The helical face of this IDEAL domain-containing protein from Bacillaceae posed a mixed chemical problem. Aromatic and aliphatic side chains lay among arginines, lysine and glutamate, so a binder had to cover greasy surface without stranding charges away from water.

The target sequence: MPTYDEWQVTYKETAIREIQKYFRIYQIGNVSEGVLEAGSARIAQQAERIDDHTFASLLEQISRSLAANEIQDVRNKYYELEQLPI

The starting minibinder, 67 residues long: SYMKKMIEELEEMVKKLSPFMRLFLEEMVDVAKYMYENFGSIDNPEVQELVEDQMIEVRDLLEKALH

All structures and changes in binding described here were predicted, not measured. Each candidate was made by mutating the binder that was then the running best.

## Candidate 1: positions 25 and 30

In binder helix 2, the mutations were leucine 25 to serine and aspartate 30 to proline. The leucine had rested on the target's Trp7, and the aspartate had grazed its Arg42. There was reason to expect weaker binding from the pair. Ser25 still met target Trp7, while Pro30 had no lasting partner. Serine offers less greasy surface and proline disrupts helices, so either could have been responsible.

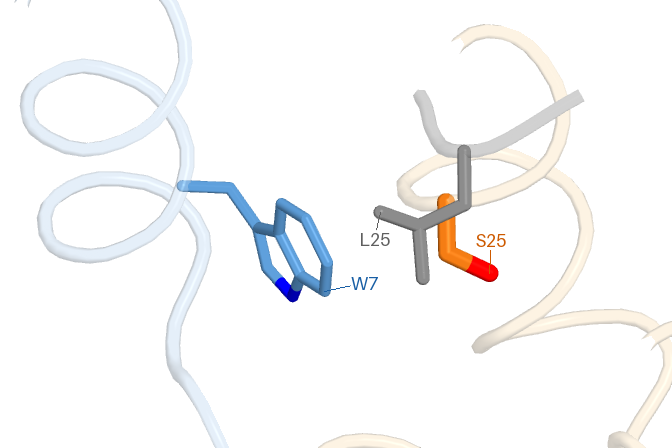
Leucine 25 to serine beside target Trp7, with the old side chain gray, the new one orange and target residues blue. Each close-up shows one of several predicted models, with close polar atoms joined by dashes; the description keeps to bonds found in a majority of the models.

## Candidate 2: position 39

Mutating phenylalanine 39 to tryptophan enlarged a helix 2 ring that lay against the target's Tyr22, Ile25 and Val35. With it in place, the binder roughly matched the running best in predicted binding, and the mutation was not kept. Tryptophan held the same partners, but binder Met28 and Tyr34 lost contacts, perhaps offsetting the extra surface.

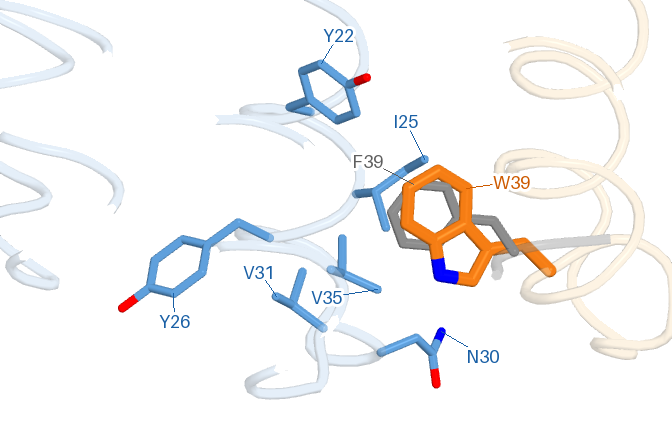
Phenylalanine 39 to tryptophan near target Tyr22, Ile25 and Val35.

## Candidate 3: positions 20 and 46

This candidate combined phenylalanine 20 to tyrosine in helix 2 with glutamate 46 to aspartate in helix 3. The ring had skimmed the target's Tyr4, and the glutamate had leaned on its Ile28. Carrying both, the binder was predicted to bind far worse than the running best. It could not be placed reliably, so the contacts offered no explanation.

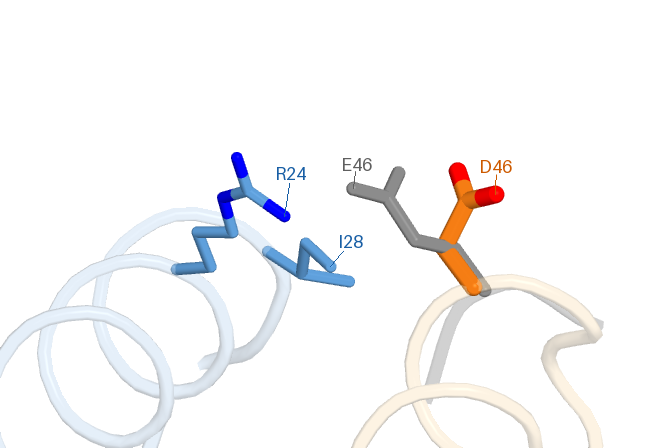
Glutamate 46 to aspartate near target Arg24 and Ile28.

## Candidate 4: positions 20, 31 and 61

Next came phenylalanine 20 to glutamate, valine 31 to methionine and leucine 61 to glutamate. On the target, the phenylalanine had brushed Tyr4, the valine had met Glu18, and the leucine, in helix 3, had covered Trp7 and Thr10. The mutations made computed binding weaker. Met31 additionally reached target Arg42 and Gln46, but Glu20 only grazed target Met1 and Glu61 lost its hold. Trading nonpolar cover for charge probably outweighed any gain.

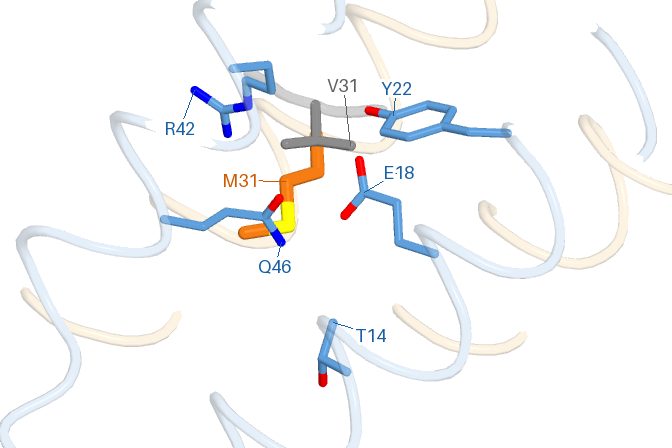
Valine 31 to methionine near target Glu18, Arg42 and Gln46.

## Candidate 5: position 34

Mutating tyrosine 34 to phenylalanine removed a hydroxyl in helix 2. The tyrosine had sat against the target's Tyr22, Ala38 and Gly39, hydrogen bonding to the backbone of its Val35 and Gly39. Our model suggested that the mutation enhanced recognition of the target, and it was carried forward. Phe34 kept the packing without the hydrogen bonds, which may never have repaid the cost of stripping water from the hydroxyl.

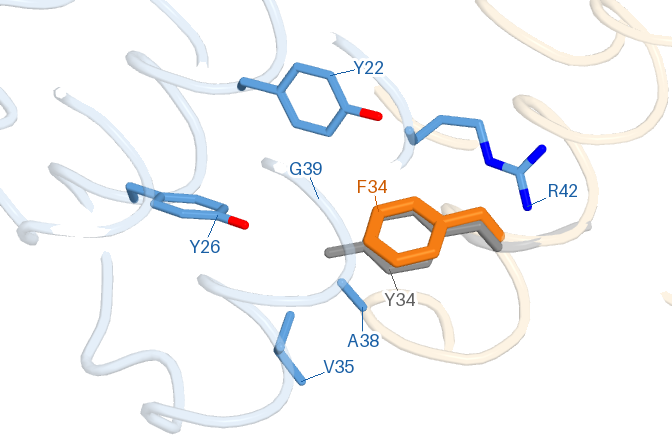
Tyrosine 34 to phenylalanine near target Tyr22, Val35, Ala38 and Gly39.

## Candidate 6: positions 34, 44 and 46

Phenylalanine 34 to isoleucine came with asparagine 44 to isoleucine, in a loop, and glutamate 46 to methionine. The ring had covered target Tyr22, Ala38 and Gly39. The asparagine had grazed target Ile28, where the glutamate rested while pairing with target Arg24. There was reason to expect far weaker binding. No dependable arrangement emerged, leaving the loss of the ring or the salt bridge as guesses.

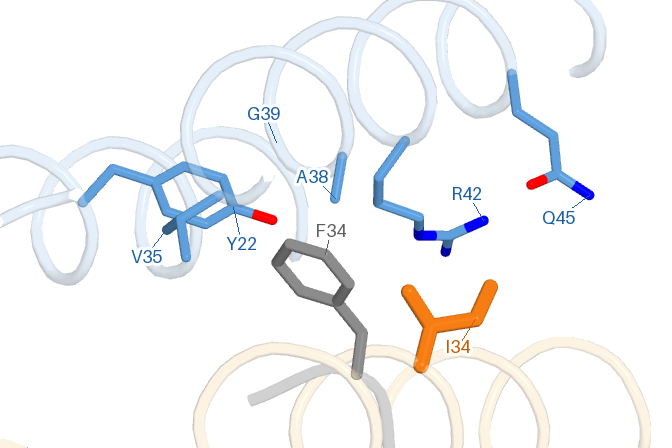
Phenylalanine 34 to isoleucine near target Tyr22, Ala38 and Gly39.

## Candidate 7: position 47

Mutating valine 47 to tryptophan replaced a small helix 3 residue nestled against the target's Ile25 and Ile28. With tryptophan in place, the binder was predicted to underperform the running best by a wide margin. Those contacts survived, but binder Phe34 left target Tyr22 and Gly39, and binder Met28 left target Tyr11. The bulk probably disturbed the seating of helix 2.

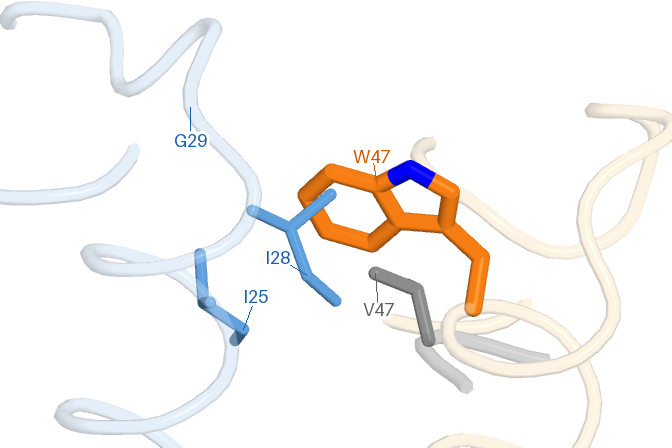
Valine 47 to tryptophan near target Ile25, Ile28 and Gly29.

## Candidate 8: position 39

Here the mutation was phenylalanine 39 to valine, where the ring had spanned the target's Tyr22, Ile25, Tyr26 and Val35. Carrying valine, the binder bound far worse than the running best in the model. Val39 reached neither tyrosine, and binder Val47 slipped off target Ile25. Valine appeared too short to fill this hydrophobic patch.

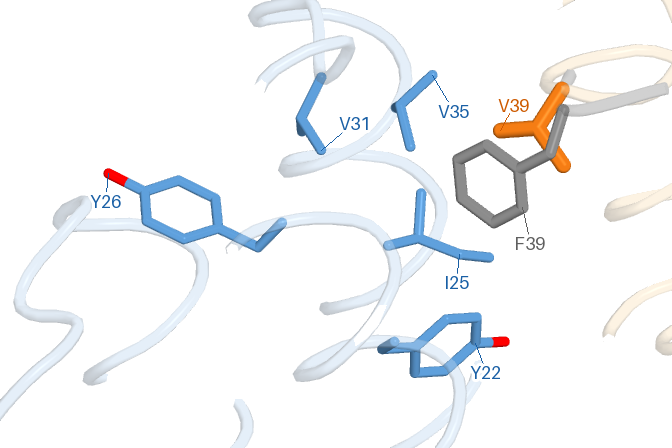
Phenylalanine 39 to valine near target Tyr22, Ile25, Tyr26 and Val35.

## Candidate 9: positions 31 and 54

Valine 31 to glycine was paired with glutamine 54 to lysine in helix 3. The valine had touched the target's Glu18 and Arg42, and the glutamine had hydrogen bonded to its Glu18 and Lys21. The pair made predicted binding stronger, and both were kept. Gly31 hardly reached the target, while Lys54 formed a salt bridge with target Glu18 despite the like charge of target Arg42 nearby. The bridge plausibly helped, with glycine perhaps making room, but neither mutation was tested alone.

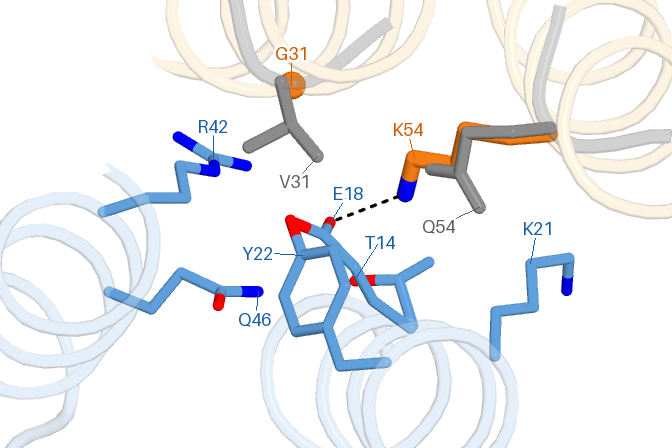
Glutamine 54 to lysine and valine 31 to glycine near target Glu18, Lys21 and Arg42.

## Candidate 10: positions 24, 25 and 54

The mutations were phenylalanine 24 to glutamate, leucine 25 to methionine and lysine 54 to leucine. On the target, the ring had engaged Tyr4, Trp7 and Tyr11, the leucine Trp7, and the lysine Glu18 and Lys21. Our model suggested that the combination greatly hindered recognition. Met25 kept its partner and Glu24 paired with target Arg49, but contact with target Tyr4 vanished, and Leu54 could form no salt bridge. The lost aromatic packing and lost positive charge were both plausible causes.

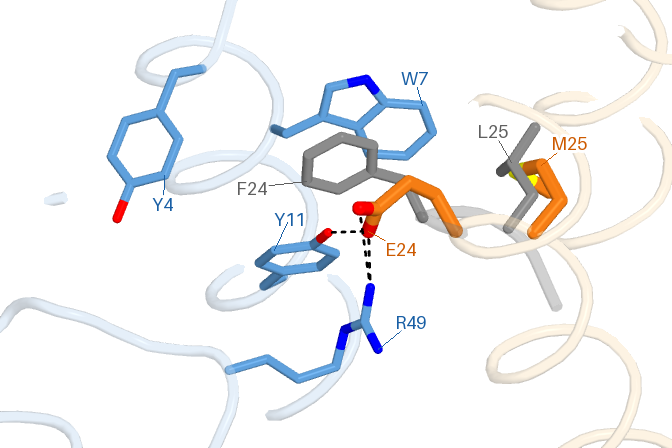
Phenylalanine 24 to glutamate and leucine 25 to methionine near target Tyr4, Trp7, Tyr11 and Arg49.

## Candidate 11: positions 27 and 50

Glutamate 27 to tryptophan, in helix 2, accompanied leucine 50 to glutamate, in helix 3. The original glutamate had paired with target Arg42 and Arg49, and the leucine had lain on target Lys21 and Ile25. There was reason to expect weaker binding. Trp27 spread across target Tyr11, Arg42, Gln45, Gln46 and Arg49. Glu50 bridged to target Lys21 and Arg24, but binder Glu46 lost its own bridge, so the new acid may have competed with it.

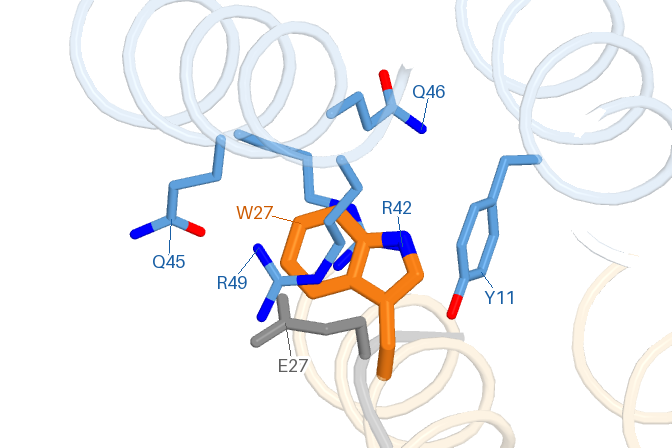
Glutamate 27 to tryptophan near target Tyr11, Arg42 and Arg49.

## Candidate 12: positions 35, 46 and 50

This candidate joined methionine 35 to lysine, glutamate 46 to tryptophan and leucine 50 to tryptophan. Their respective target partners had been Lys21 and Tyr22, Arg24 and Ile28, and Lys21 and Ile25. With these in place, the binder fell far short of the running best in predicted binding. Its position was too uncertain to interpret, though crowding and repulsion from target Lys21 were conceivable.

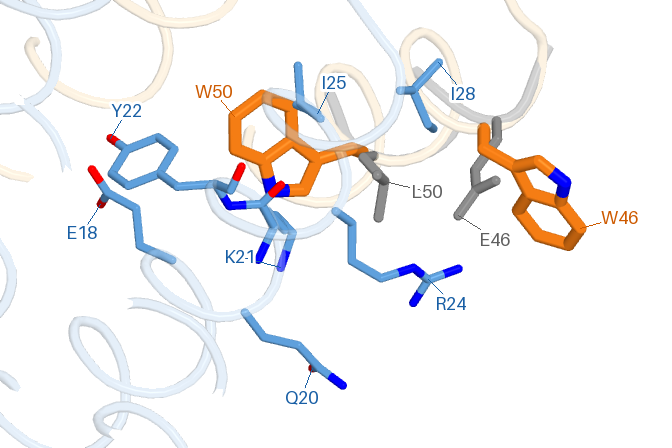
Leucine 50 to tryptophan and glutamate 46 to tryptophan, laid onto the earlier design's pose near target Lys21, Arg24, Ile25 and Ile28.

## Candidate 13: positions 18, 23 and 27

Serine 18 to proline came with leucine 23 to glutamine and glutamate 27 to leucine. The serine, in a loop, had lacked a regular partner, the leucine had brushed target Tyr11, and the glutamate had bridged target Arg42 and Arg49. Carrying all three, the binder was predicted to bind better than the running best, and replaced it.

Leu27 settled against target Tyr11, Gln45, Gln46 and Arg49, keeping a backbone hydrogen bond to target Arg42, and Gln23 gained one to target Arg49. Pro18 stayed off the interface but may have stiffened its loop. Leucine plausibly suited the tyrosine ring and surrounding hydrocarbon stems, although the credit could not be divided.

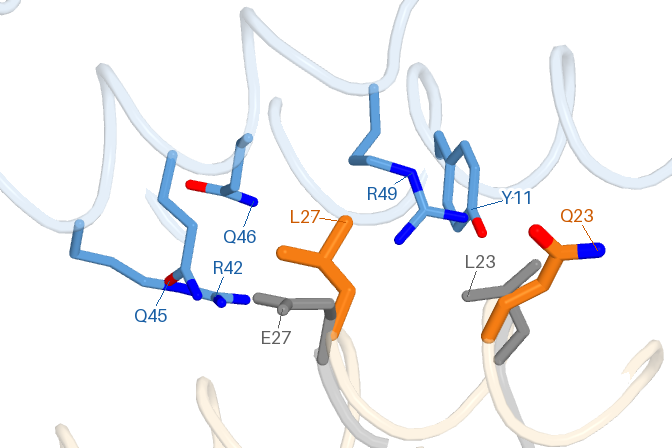
Glutamate 27 to leucine and leucine 23 to glutamine near target Tyr11, Gln45, Gln46 and Arg49.

## Candidate 14: positions 47, 50 and 61

Helix 3 received valine 47 to tryptophan, leucine 50 to tryptophan and leucine 61 to tyrosine. On the target, the first site had touched Ile25 and Ile28, the second Lys21, Arg24 and Ile25, and the third Thr10. The mutations made modelled binding much weaker. The binder shifted, bringing both tryptophans onto target Tyr22 and the tyrosine onto target Trp7, while binder Leu27 lost its backbone hydrogen bond. The rings seemed too large for the original fit.

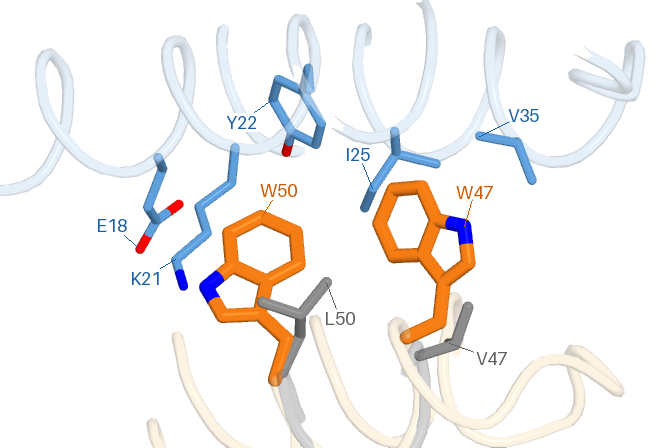
Leucine 50 to tryptophan and valine 47 to tryptophan near target Lys21, Tyr22 and Ile25, with the old binder laid onto the new pose.

## Candidate 15: positions 27, 30 and 47

The mutations were leucine 27 to isoleucine, aspartate 30 to glutamate and valine 47 to lysine. On the target, the leucine had occupied the Tyr11 patch, the aspartate had hydrogen bonded to Gln45, and the valine had met Ile25 and Ile28. Our model suggested that the set hindered recognition. Glu30 kept the hydrogen bond, Ile27 lost target Gln46, and Lys47 added a hydrogen bond to the backbone of target Gly29. Looser packing, or a charge beside the target's isoleucines, may have been the cost.

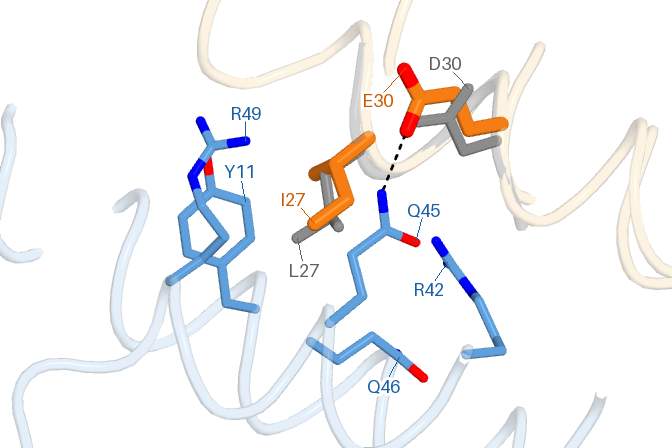
Leucine 27 to isoleucine and aspartate 30 to glutamate near target Tyr11, Gln45 and Gln46.

## Candidate 16: positions 24 and 61

Phenylalanine 24 to tyrosine was combined with leucine 61 to lysine. The ring had contacted target Tyr4, Trp7 and Tyr11, and the leucine target Thr10. With both in place, the binder was expected to underperform the running best. Tyr24 lost target Tyr4 and the backbone hydrogen bond to target Tyr11, while Lys61 sat near target Arg17. Poorer ring seating and charge repulsion could each have contributed.

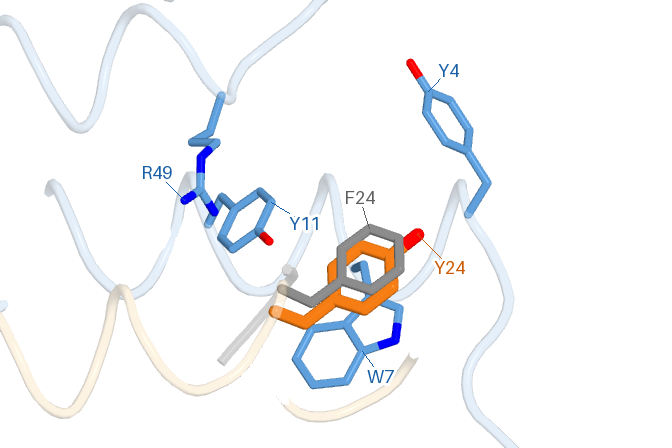
Phenylalanine 24 to tyrosine near target Tyr4, Trp7 and Tyr11.

## Candidate 17: positions 27, 34 and 61

Leucine 27 to asparagine, phenylalanine 34 to serine and leucine 61 to tyrosine altered residues lying around the target's Tyr11, Tyr22 and Thr10, respectively. Carrying them, the binder was computed to bind worse than the running best. Ser34 hydrogen bonded to target Tyr22, and Tyr61 to target Arg17. These bonds probably could not replace the packing lost at target Ala38, Gly39, Gln45, Gln46 and Arg49.

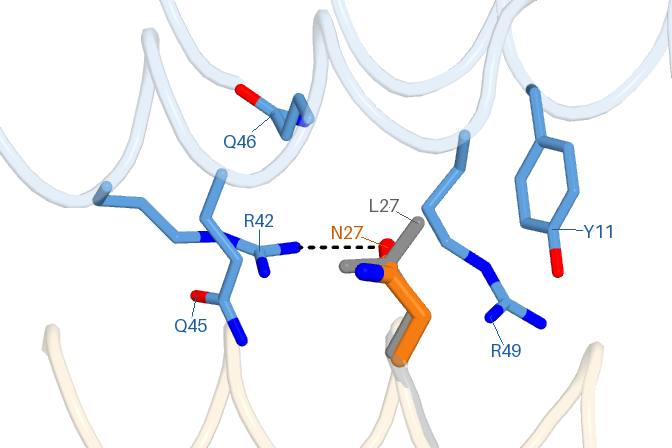
Leucine 27 to asparagine near target Tyr11, Arg42, Gln45 and Arg49.

## Candidate 18: position 54

Mutating lysine 54 to arginine changed the residue that paired with the target's Glu18 and lay along its Lys21. This made predicted binding far weaker. Arg54 retained both interactions, so the contacts explained little. Binder Phe34 did lose target Arg42, hinting that the broader cation unsettled that nearby arginine.

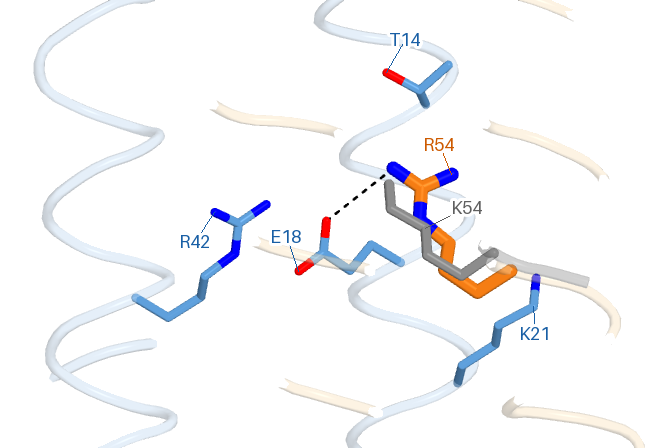
Lysine 54 to arginine near target Glu18, Lys21 and Arg42.

## What the target favored

The best design was candidate 13, predicted to bind far better than the start. It had accumulated Pro18, Gln23, Leu27, Gly31, Phe34 and Lys54.

Its sequence: SYMKKMIEELEEMVKKLPPFMRQFLELMVDGAKFMYENFGSIDNPEVQELVEDKMIEVRDLLEKALH

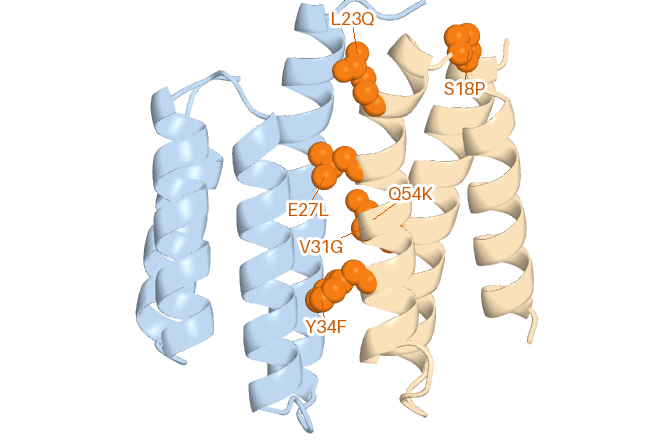
The final complex, with the target pale blue, the binder pale orange and side chains that differ from the start as orange spheres.

The predictions favored a largely nonpolar face on binder helix 2: Phe24 against the target's Tyr4, Trp7 and Tyr11, Leu27 and Met28 beside its Tyr11, and Phe34 and Phe39 around its Tyr22. Single mutations gave the firmest evidence. Position 34 preferred phenylalanine to tyrosine, and position 39 accepted either phenylalanine or tryptophan but not valine. On helix 3, position 47 preferred compact valine to tryptophan, and position 54 preferred lysine to arginine opposite target Glu18. Binder Leu50 and Leu61 added packing, while Glu46 and Glu57 paired with the target's Arg24 and Arg17.

The predictions argued against bulky rings near target Ile25 and Ile28 and against shrinking the aromatic anchors. Less certainly, because those mutations came in groups, they also disfavored charges at binder positions 24, 47, 50 and 61. Overall, they favored side chains that fitted their patch over those that merely added contacts.